A binder at this site faced a mixed chemical problem: the target presented a strand edge with free backbone hydrogen-bonding groups, beside a surface where hydrophobic side chains lay among polar and charged ones. Covering such a surface means excluding water from the greasy parts without leaving polar groups stranded.

The target was a DUF1573 domain-containing protein from Mediterranea massiliensis, possibly just one domain of it: MQITRLISIALATVMVVSCNQQVNKEKKDIYEGKIVFKDTIRQLGLFSIANPIQTCEFSFKNTGTVPVVILHVEPSCKCISAEYSQEIVHPRENGKIIVTFDGNGSQSGYFDKSVRVRINSPQIYTLRVKGMMK

The starting design was a 69-residue minibinder: NSAAAARRGRARRWVKVGEPGYDRSEVLIELLKQLIEEFKEAIENGASEETRMAYLSTIAEVLEEIRAQ

Here is the predicted structure of the unmutated complex.
């Protein structure tokens, strides 16, 4: 076996492996959920400690070709709660996640809290709620 | 479309995370049931192979999430 022949075989093997990986990745991408949020950071601004419960909405659109489902929603603290529909969000449809900050039991001042969202996709979406409670 | 019509017959249910009575497994199982019903309807309505595979892929993701708990 000549060195030239061995190099040719190795190059062909690498090309076949790379091609198979590319094809598998493309098929996987076709069947993953894809969404786009209108915004992922909500500025609540200044609000009074006498009105400590603040609610906001994060809207998203299914921009992919598969049904989107929410698998997990994980607030970063007890001060944050979330609501979402169990409904399946079909391609080109909108969904929403309602996030509530409860400032009772919190100190006054600046806050920056998050909610992690998982859909049928490897991507993790982070929603943030910021504000100043005085 | 037929999927939109089917949804009109069901009450919308909101999942409230962080409240008493929240059970992630129950939420996922109910979601799975809804997906299976939509998949059946899609088959009956002559959905394309691409649509059927999309439902199967989504169902598989929900099943894996249930198993991983």
């Amino acid at each position: 076996m000549q060195i030239t022949r061995l190099i040719s075989i190795a190059l062909a093997t690498v090309m076949v492996v790379s091609c198979n990986q590319q094809v598998n990745k493309e098929k996987k991408d076709i069947y993953e959920g894809k969404i786009v949020f209108k915004d992922t950071i909500r500025q609540l601004g200044l609000f009074s400690i006498a009105n400590p419960i603040q609610t906001c909405e994060f809207s998203f659109k299914n921009t992919g070709t598969v049904p989107v489902v929410i698998l997990h929603v994980e607030p970063s603290c007890k001060c944050i709660s979330a609501e979402y529909s169990q409904e399946i969000v079909h391609p080109r449809e909108n969904g929403k996640i309602i996030v509530t900050f409860d400032g009772n039991g919190s100190q006054s001042g600046y806050f920056d809290k998050s909610v992690r969202v998982r859909i049928n996709s490897p991507q993790i979406y982070t929603l943030r709620v910021k504000g100043m409670m005085k | 479309n037929s999927a939109a019509a089917a949804r009109r017959g069901r009450a919308r249910r909101w999942v409230k995370v962080g409240e008493p009575g929240y059970d992630r497994s129950e939420v996922l199982i109910e979601l799975l049931k809804q997906l299976i019903e939509e998949f059946k309807e899609a088959i009956e309505n002559g959905a394309s192979e691409e649509t059927r595979m999309a439902y199967l892929s989504t169902i598989a993701e929900v099943l894996e999430e249930i198993r991983a708990q």

Every structure and binding outcome described here was computed, and none was measured.

In the starting model, a short binder strand paired with the target's backbone at A82 and Y84. The binder's second helix lay along target V69, L71 and I88, and its third reached target Y31, P67 and N120. Each variant was built on the best design so far, called the working design, and compared with it. Mutations always refer to the binder.

## Variant 1: R12H, V17D, L31I

Binder R12 lay against target E87, and L31 against target V69. Binder V17 packed on target V73, P75 and Y84 while pairing its backbone with A82. The triple mutant was predicted to bind about as the working design did, and was not kept.

H12 hydrogen-bonded to target E87, and I31 still met target V69. D17 lost the valine's packing but retained the backbone bond, which may have been enough to keep the strand in place.

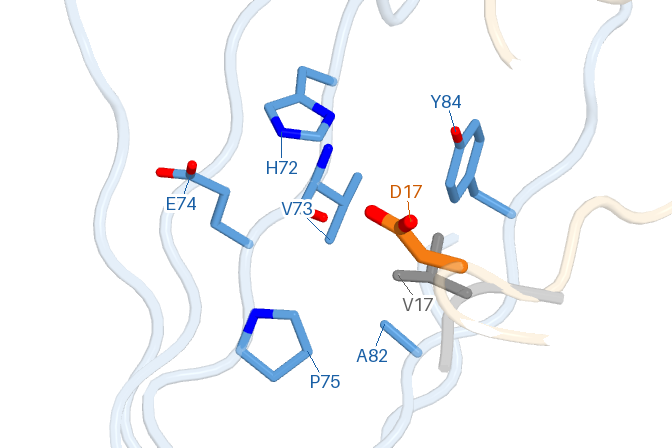
V17D near target V73, P75, A82 and Y84, with the old side chain in gray, the new one in orange and target residues in blue. Dashes in these pictures mark polar contacts in a single prediction; a bond that most other predictions lack is treated as absent in the text.

## Variant 2: A3V

Binder A3, in the first helix, had no lasting contact with the target. For A3V, the model expected binding to hold, and alanine stayed.

Valine found no steady partner either, so its extra hydrophobic surface presumably had nothing on the target to cover.

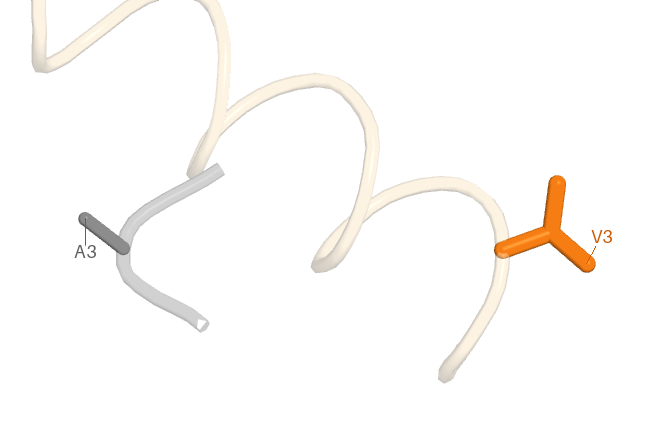
A3V, with the old binder laid onto the new pose and no target residue near enough to draw.

## Variant 3: R13Y, V17K, L31G

Binder R13 formed a backbone hydrogen bond with target Q86, V17 joined the strand to target A82 and its neighbors, and L31 covered target V69. The predicted outcome, against the working design, was a large loss, and the variant was dropped.

The binder shifted, the backbone bonds at 13 and 17 vanished, and all the new residues merely grazed the target. Lysine is long and charged for a valine's place, and glycine tends to destabilize helices, but neither could be singled out.

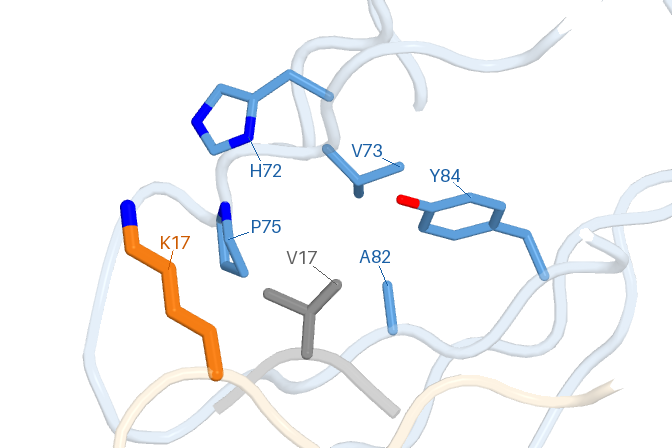
V17K beside target H72, V73, P75, A82 and Y84.

## Variant 4: T58I

Binder T58, in the third helix, hydrogen-bonded to the backbone of target P67 and packed on V69. Changing it to isoleucine tightened the binder's predicted hold, and this variant became the working design.

I58 gave up the hydrogen bond but packed against target P67, V69 and N120. Isoleucine keeps threonine's branch at the beta carbon while replacing the hydroxyl with hydrocarbon, so it probably filled this largely nonpolar spot more completely. That apparently outweighed the packing lost elsewhere by binder R12, V17 and L28.

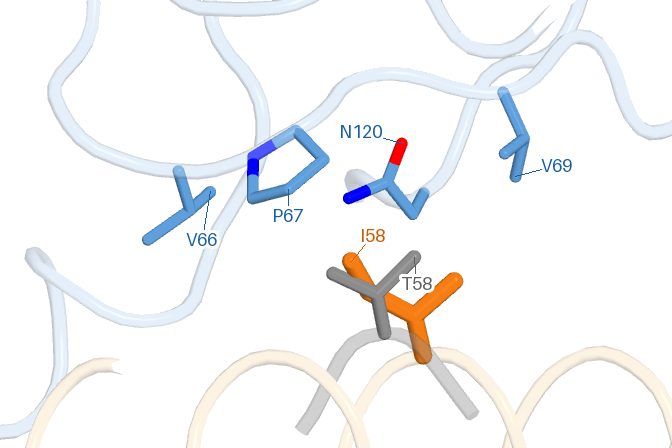
T58I among target V66, P67, V69 and N120.

## Variant 5: M53W

Binder M53, also in the third helix, rested on target Y31. Swapping in tryptophan left an about equally good binder in the model, so methionine remained.

W53 kept that contact and reached the target's V17, while binder L56 met target T13 and V17. The added contacts did not explain the flat result; a larger footprint need not be a better one.

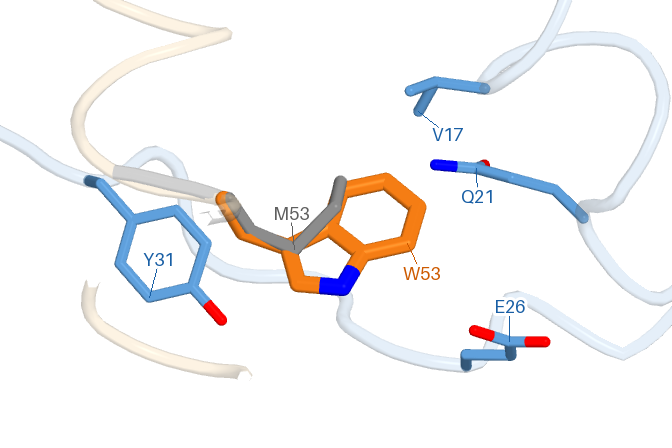
M53W near target V17, Q21, E26 and Y31, with the old binder laid onto the new pose.

## Variant 6: V17E

In the working design, binder V17 packed on target P75 and paired with the backbone of A82. The V17E mutant was predicted to bind less avidly, and was set aside.

E17 kept the backbone bond, hydrogen-bonded to target H72 and touched V73, but left P75. Aspartate had been tolerated in variant 1, albeit alongside other mutations, so negative charge alone was an incomplete explanation. The longer polar side chain may have fitted less well.

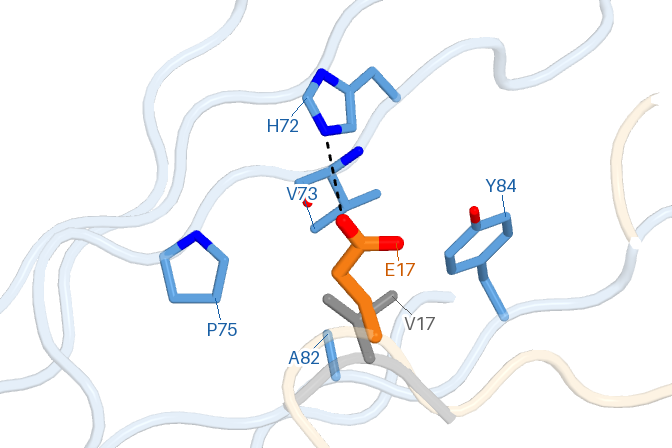
V17E beside target H72, V73, P75 and A82.

## Variant 7: R7Q, A54L, V62A

Binder R7 formed a salt bridge with target E93, A54 packed on target V66, and V62 only brushed target L71. The model expected binding to fall, and the mutations were discarded.

L54 added contact with target Y31, and A62 remained marginal. Q7 lost the salt bridge, while binder R24 lost its bond to target L71 and binder L35 left target V69. These losses may have outweighed the new packing, though no single mutation could be blamed.

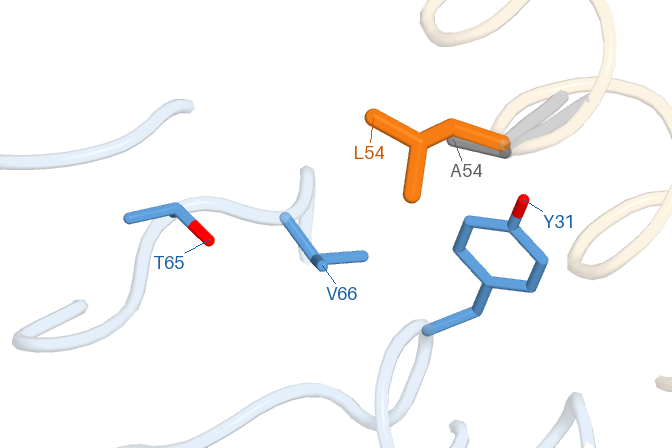
A54L near target Y31, T65 and V66, with the old binder laid onto the new pose.

## Variant 8: E30W, E38Y, V62I

Binder E38 packed on target I88 and hydrogen-bonded to H90, whereas E30 and V62 only skimmed target Q86 and L71, respectively. The computed outcome was a large loss, and the working design stood.

The pose moved: W30 landed on target P67, Y38 on target K27, K28 and Y31, and I62 on target L71. Binder Q34 and L35 left target I88 and V69. Replacing the glutamates with bulky rings plausibly pushed the second helix off its original track.

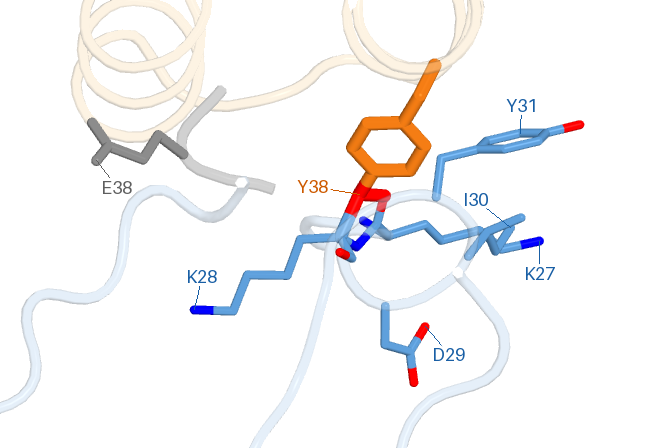
E38Y by target K27, K28, D29, I30 and Y31, with the old binder laid onto the new pose.

## Variant 9: R10Y

Binder R10 sat in the loop before the strand, with no steady partner on the target. With tyrosine there, the predicted hold was neither tighter nor looser, and arginine was retained.

Y10 also stayed clear of the target, suggesting that neither a charge nor a ring at this position mattered much to the interface.

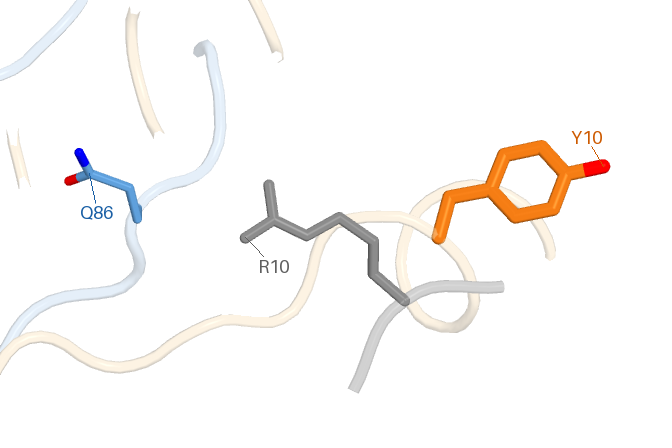
R10Y with target Q86 nearby.

## Variant 10: R10Q, L35F, I58L

Binder R10 was free of the target, L35 packed on target V69 and I88, and I58 met target P67, V69 and N120. Swapping in these mutations gave a much weaker predicted binder, which went no further.

Q10 remained free and F35 kept the leucine's partners, but L58 touched only target N120. Binder Q34 and E38 both lost target I88. Leucine branches farther from the backbone than isoleucine and may have fitted poorly, although crowding by F35 could also have contributed.

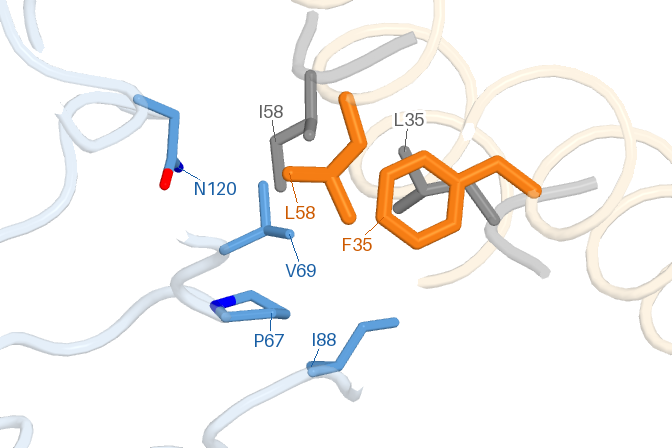
I58L and L35F against target P67, V69, I88 and N120.

## Variant 11: R7Y, L28R, M53P

Binder R7 paired with target E93, L28 lightly touched target L71, and M53 lay on target Y31. This mutant was expected to bind far less avidly than the working design, and was abandoned.

Y7 lost the salt bridge, R28 hydrogen-bonded to target H72, and P53 still met target Y31. Binder R24 again lost its bond to target L71. Proline lacks the amide hydrogen that helices rely on, and arginine put a charge near a hydrophobic patch; either could have been costly.

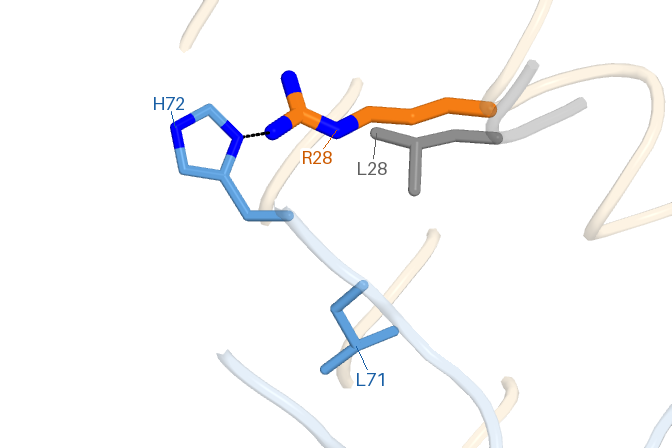
L28R beside target L71 and H72.

## Variant 12: V17A, R24Y, Q34L

Binder V17 packed on target P75, and Q34 on target I88. Binder R24 bonded to the backbone of target L71 and lay on H72, close to the like-charged R118. The model expected binding to fall, so nothing was carried forward.

A17 kept its backbone pairing but traded target P75 for V73. Y24 preserved the arginine's contacts without its charge, and L34 spread over target Q86, E87 and I88. The cost may have arisen elsewhere, since binder L35, E38 and I58 lost their links to target V69, H90 and P67, respectively.

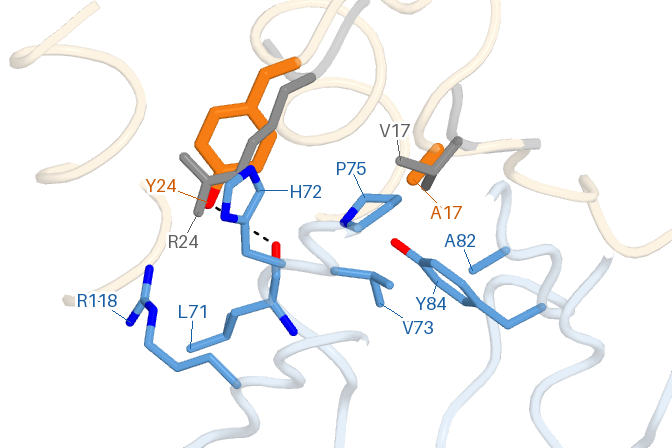
V17A and R24Y near target L71, H72, V73, P75, A82 and R118.

## Variant 13: R13K, L31T, E61I

Binder R13 made its backbone bond with target Q86, L31 packed on target V69, and E61 on target N120. The predicted outcome was a gain, and all three mutations entered the working design.

Each new residue kept its predecessor's partner. Binder V27 and E30 now packed on target Q86, and L28 on target L71, although I58 lost target V69. The smaller threonine may have let the second helix settle closer, and isoleucine at 61 may have been cheaper to bury than glutamate. The credit belonged to the set.

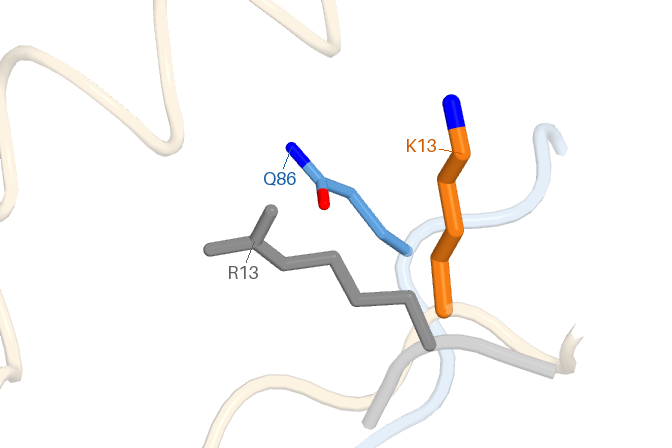
R13K next to target Q86.

## Variant 14: R24F, L35I, E50V

Binder R24 bonded to the backbone of target L71 and packed on H72, L35 covered target V69 and I88, and E50 hardly reached target Y31. With these mutations the modelled hold was looser, and they were not adopted.

I35 and V50 made much the same contacts as before. F24 stayed on target H72 but had no side-chain donor for the hydrogen bond, and the recently gained packing by binder V27, L28 and E30 disappeared. The second helix probably sat less snugly.

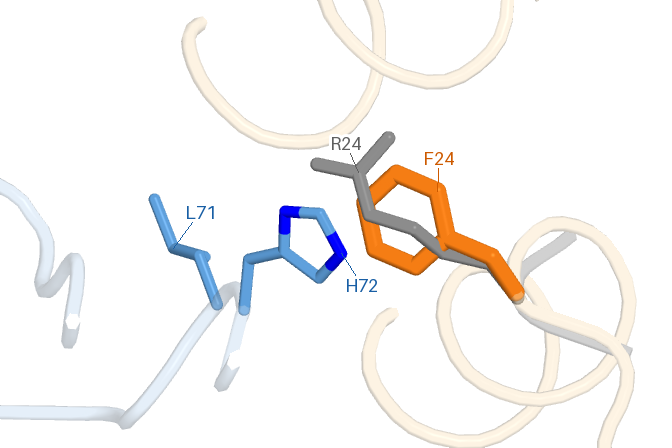
R24F beside target L71 and H72, with the old binder laid onto the new pose.

## Variant 15: K13R, Q34L, I61V

Binder K13 and Q34 both hydrogen-bonded to the backbone of target Q86, with Q34 also packing on I88. Binder I61 lay on target N120. Swapping in the mutations left a comparable predicted binder, and the working design was unchanged.

R13 kept the bond, which runs through its own backbone and so probably cared little which basic side chain was present. V61 still met target N120, and L34 packed on target Q86 in place of the glutamine's contacts.

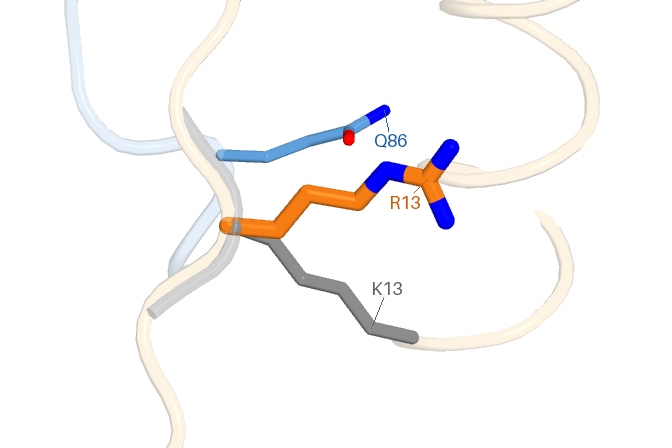
K13R next to target Q86.

## Variant 16: L28F, E38R, E65A

Binder L28 and E65 both packed on target L71, and E65 formed a salt bridge with target R118. Binder E38 engaged target I88 and H90. The mutant was predicted to bind far less avidly, and was rejected.

F28 reached target L71 and H72, but R38 lost the bond to target H90 and A65 lost steady contact altogether. Binder R24 also let go of the target L71 backbone. Stripping these polar links together likely cost more than the ring supplied.

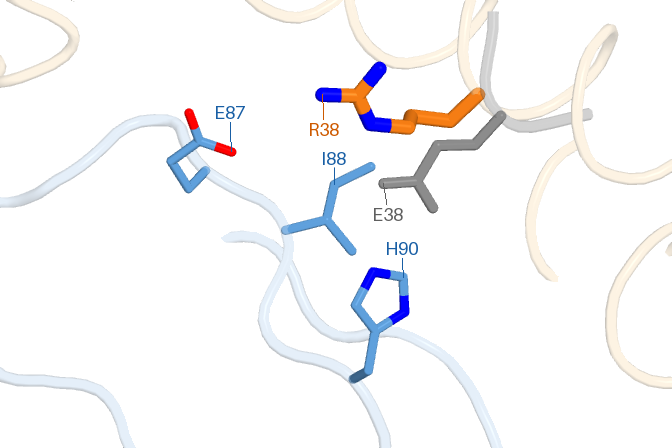
E38R near target E87, I88 and H90.

## Variant 17: I58F

Binder I58 now packed on target P67 and N120. For I58F, the model expected binding to fall steeply, and isoleucine stayed.

F58 touched target P67, V68, V69 and N120, yet binder L35 lost target V69 and binder A54 lost target V66. The ring probably wedged its neighbors away from the surface. Together with variants 4 and 10, this suggested a preference for a compact, beta-branched side chain.

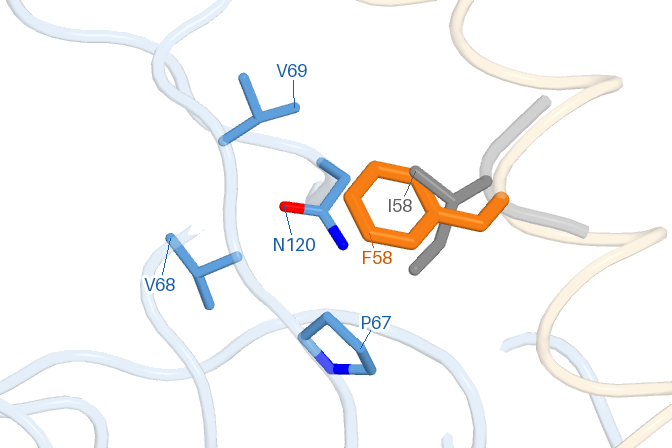
I58F against target P67, V68, V69 and N120.

## What the target asked of a binder

The best design was variant 13, which carried R13K, L31T, T58I and E61I: NSAAAARRGRARKWVKVGEPGYDRSEVLIETLKQLIEEFKEAIENGASEETRMAYLSIIAIVLEEIRAQ

It was predicted to bind far better than the starting design, with a confidently modelled interface.

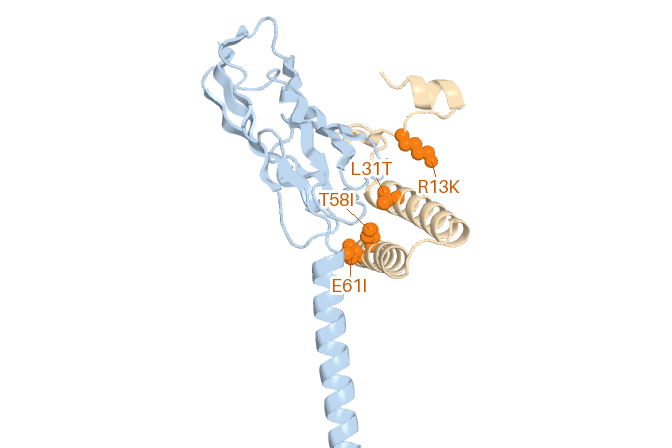
The final complex, with the target in pale blue, the binder in pale orange and side chains that differ from the start as orange spheres.

The predictions favored keeping the backbone pairing of binder K13, V15 and V17 with target Q86, Y84 and A82. Binder W14 spread over target E83, Y84, S85, K96 and I98, though it was never varied. At binder position 17, valine was never bettered, and long charged side chains fared poorly.

Across target P67, V69, L71, I88 and N120, the predictions favored modestly sized, mostly aliphatic side chains. The clearest case was isoleucine at binder position 58, supported by leucines at 28 and 35, threonine at 31, and isoleucine or valine at 61. Around these, they favored retaining binder R24, E38 and E65 for polar links to the target L71 backbone, H90 and R118, although that evidence came from combined mutations.

The predictions disfavored phenylalanine at binder position 58, and combinations that put glycine, proline or bulky rings into the second and third helices generally did badly. Mutations at binder positions 3 and 10 made no appreciable difference. In these models, extra contacts were no advantage when they displaced the existing fit.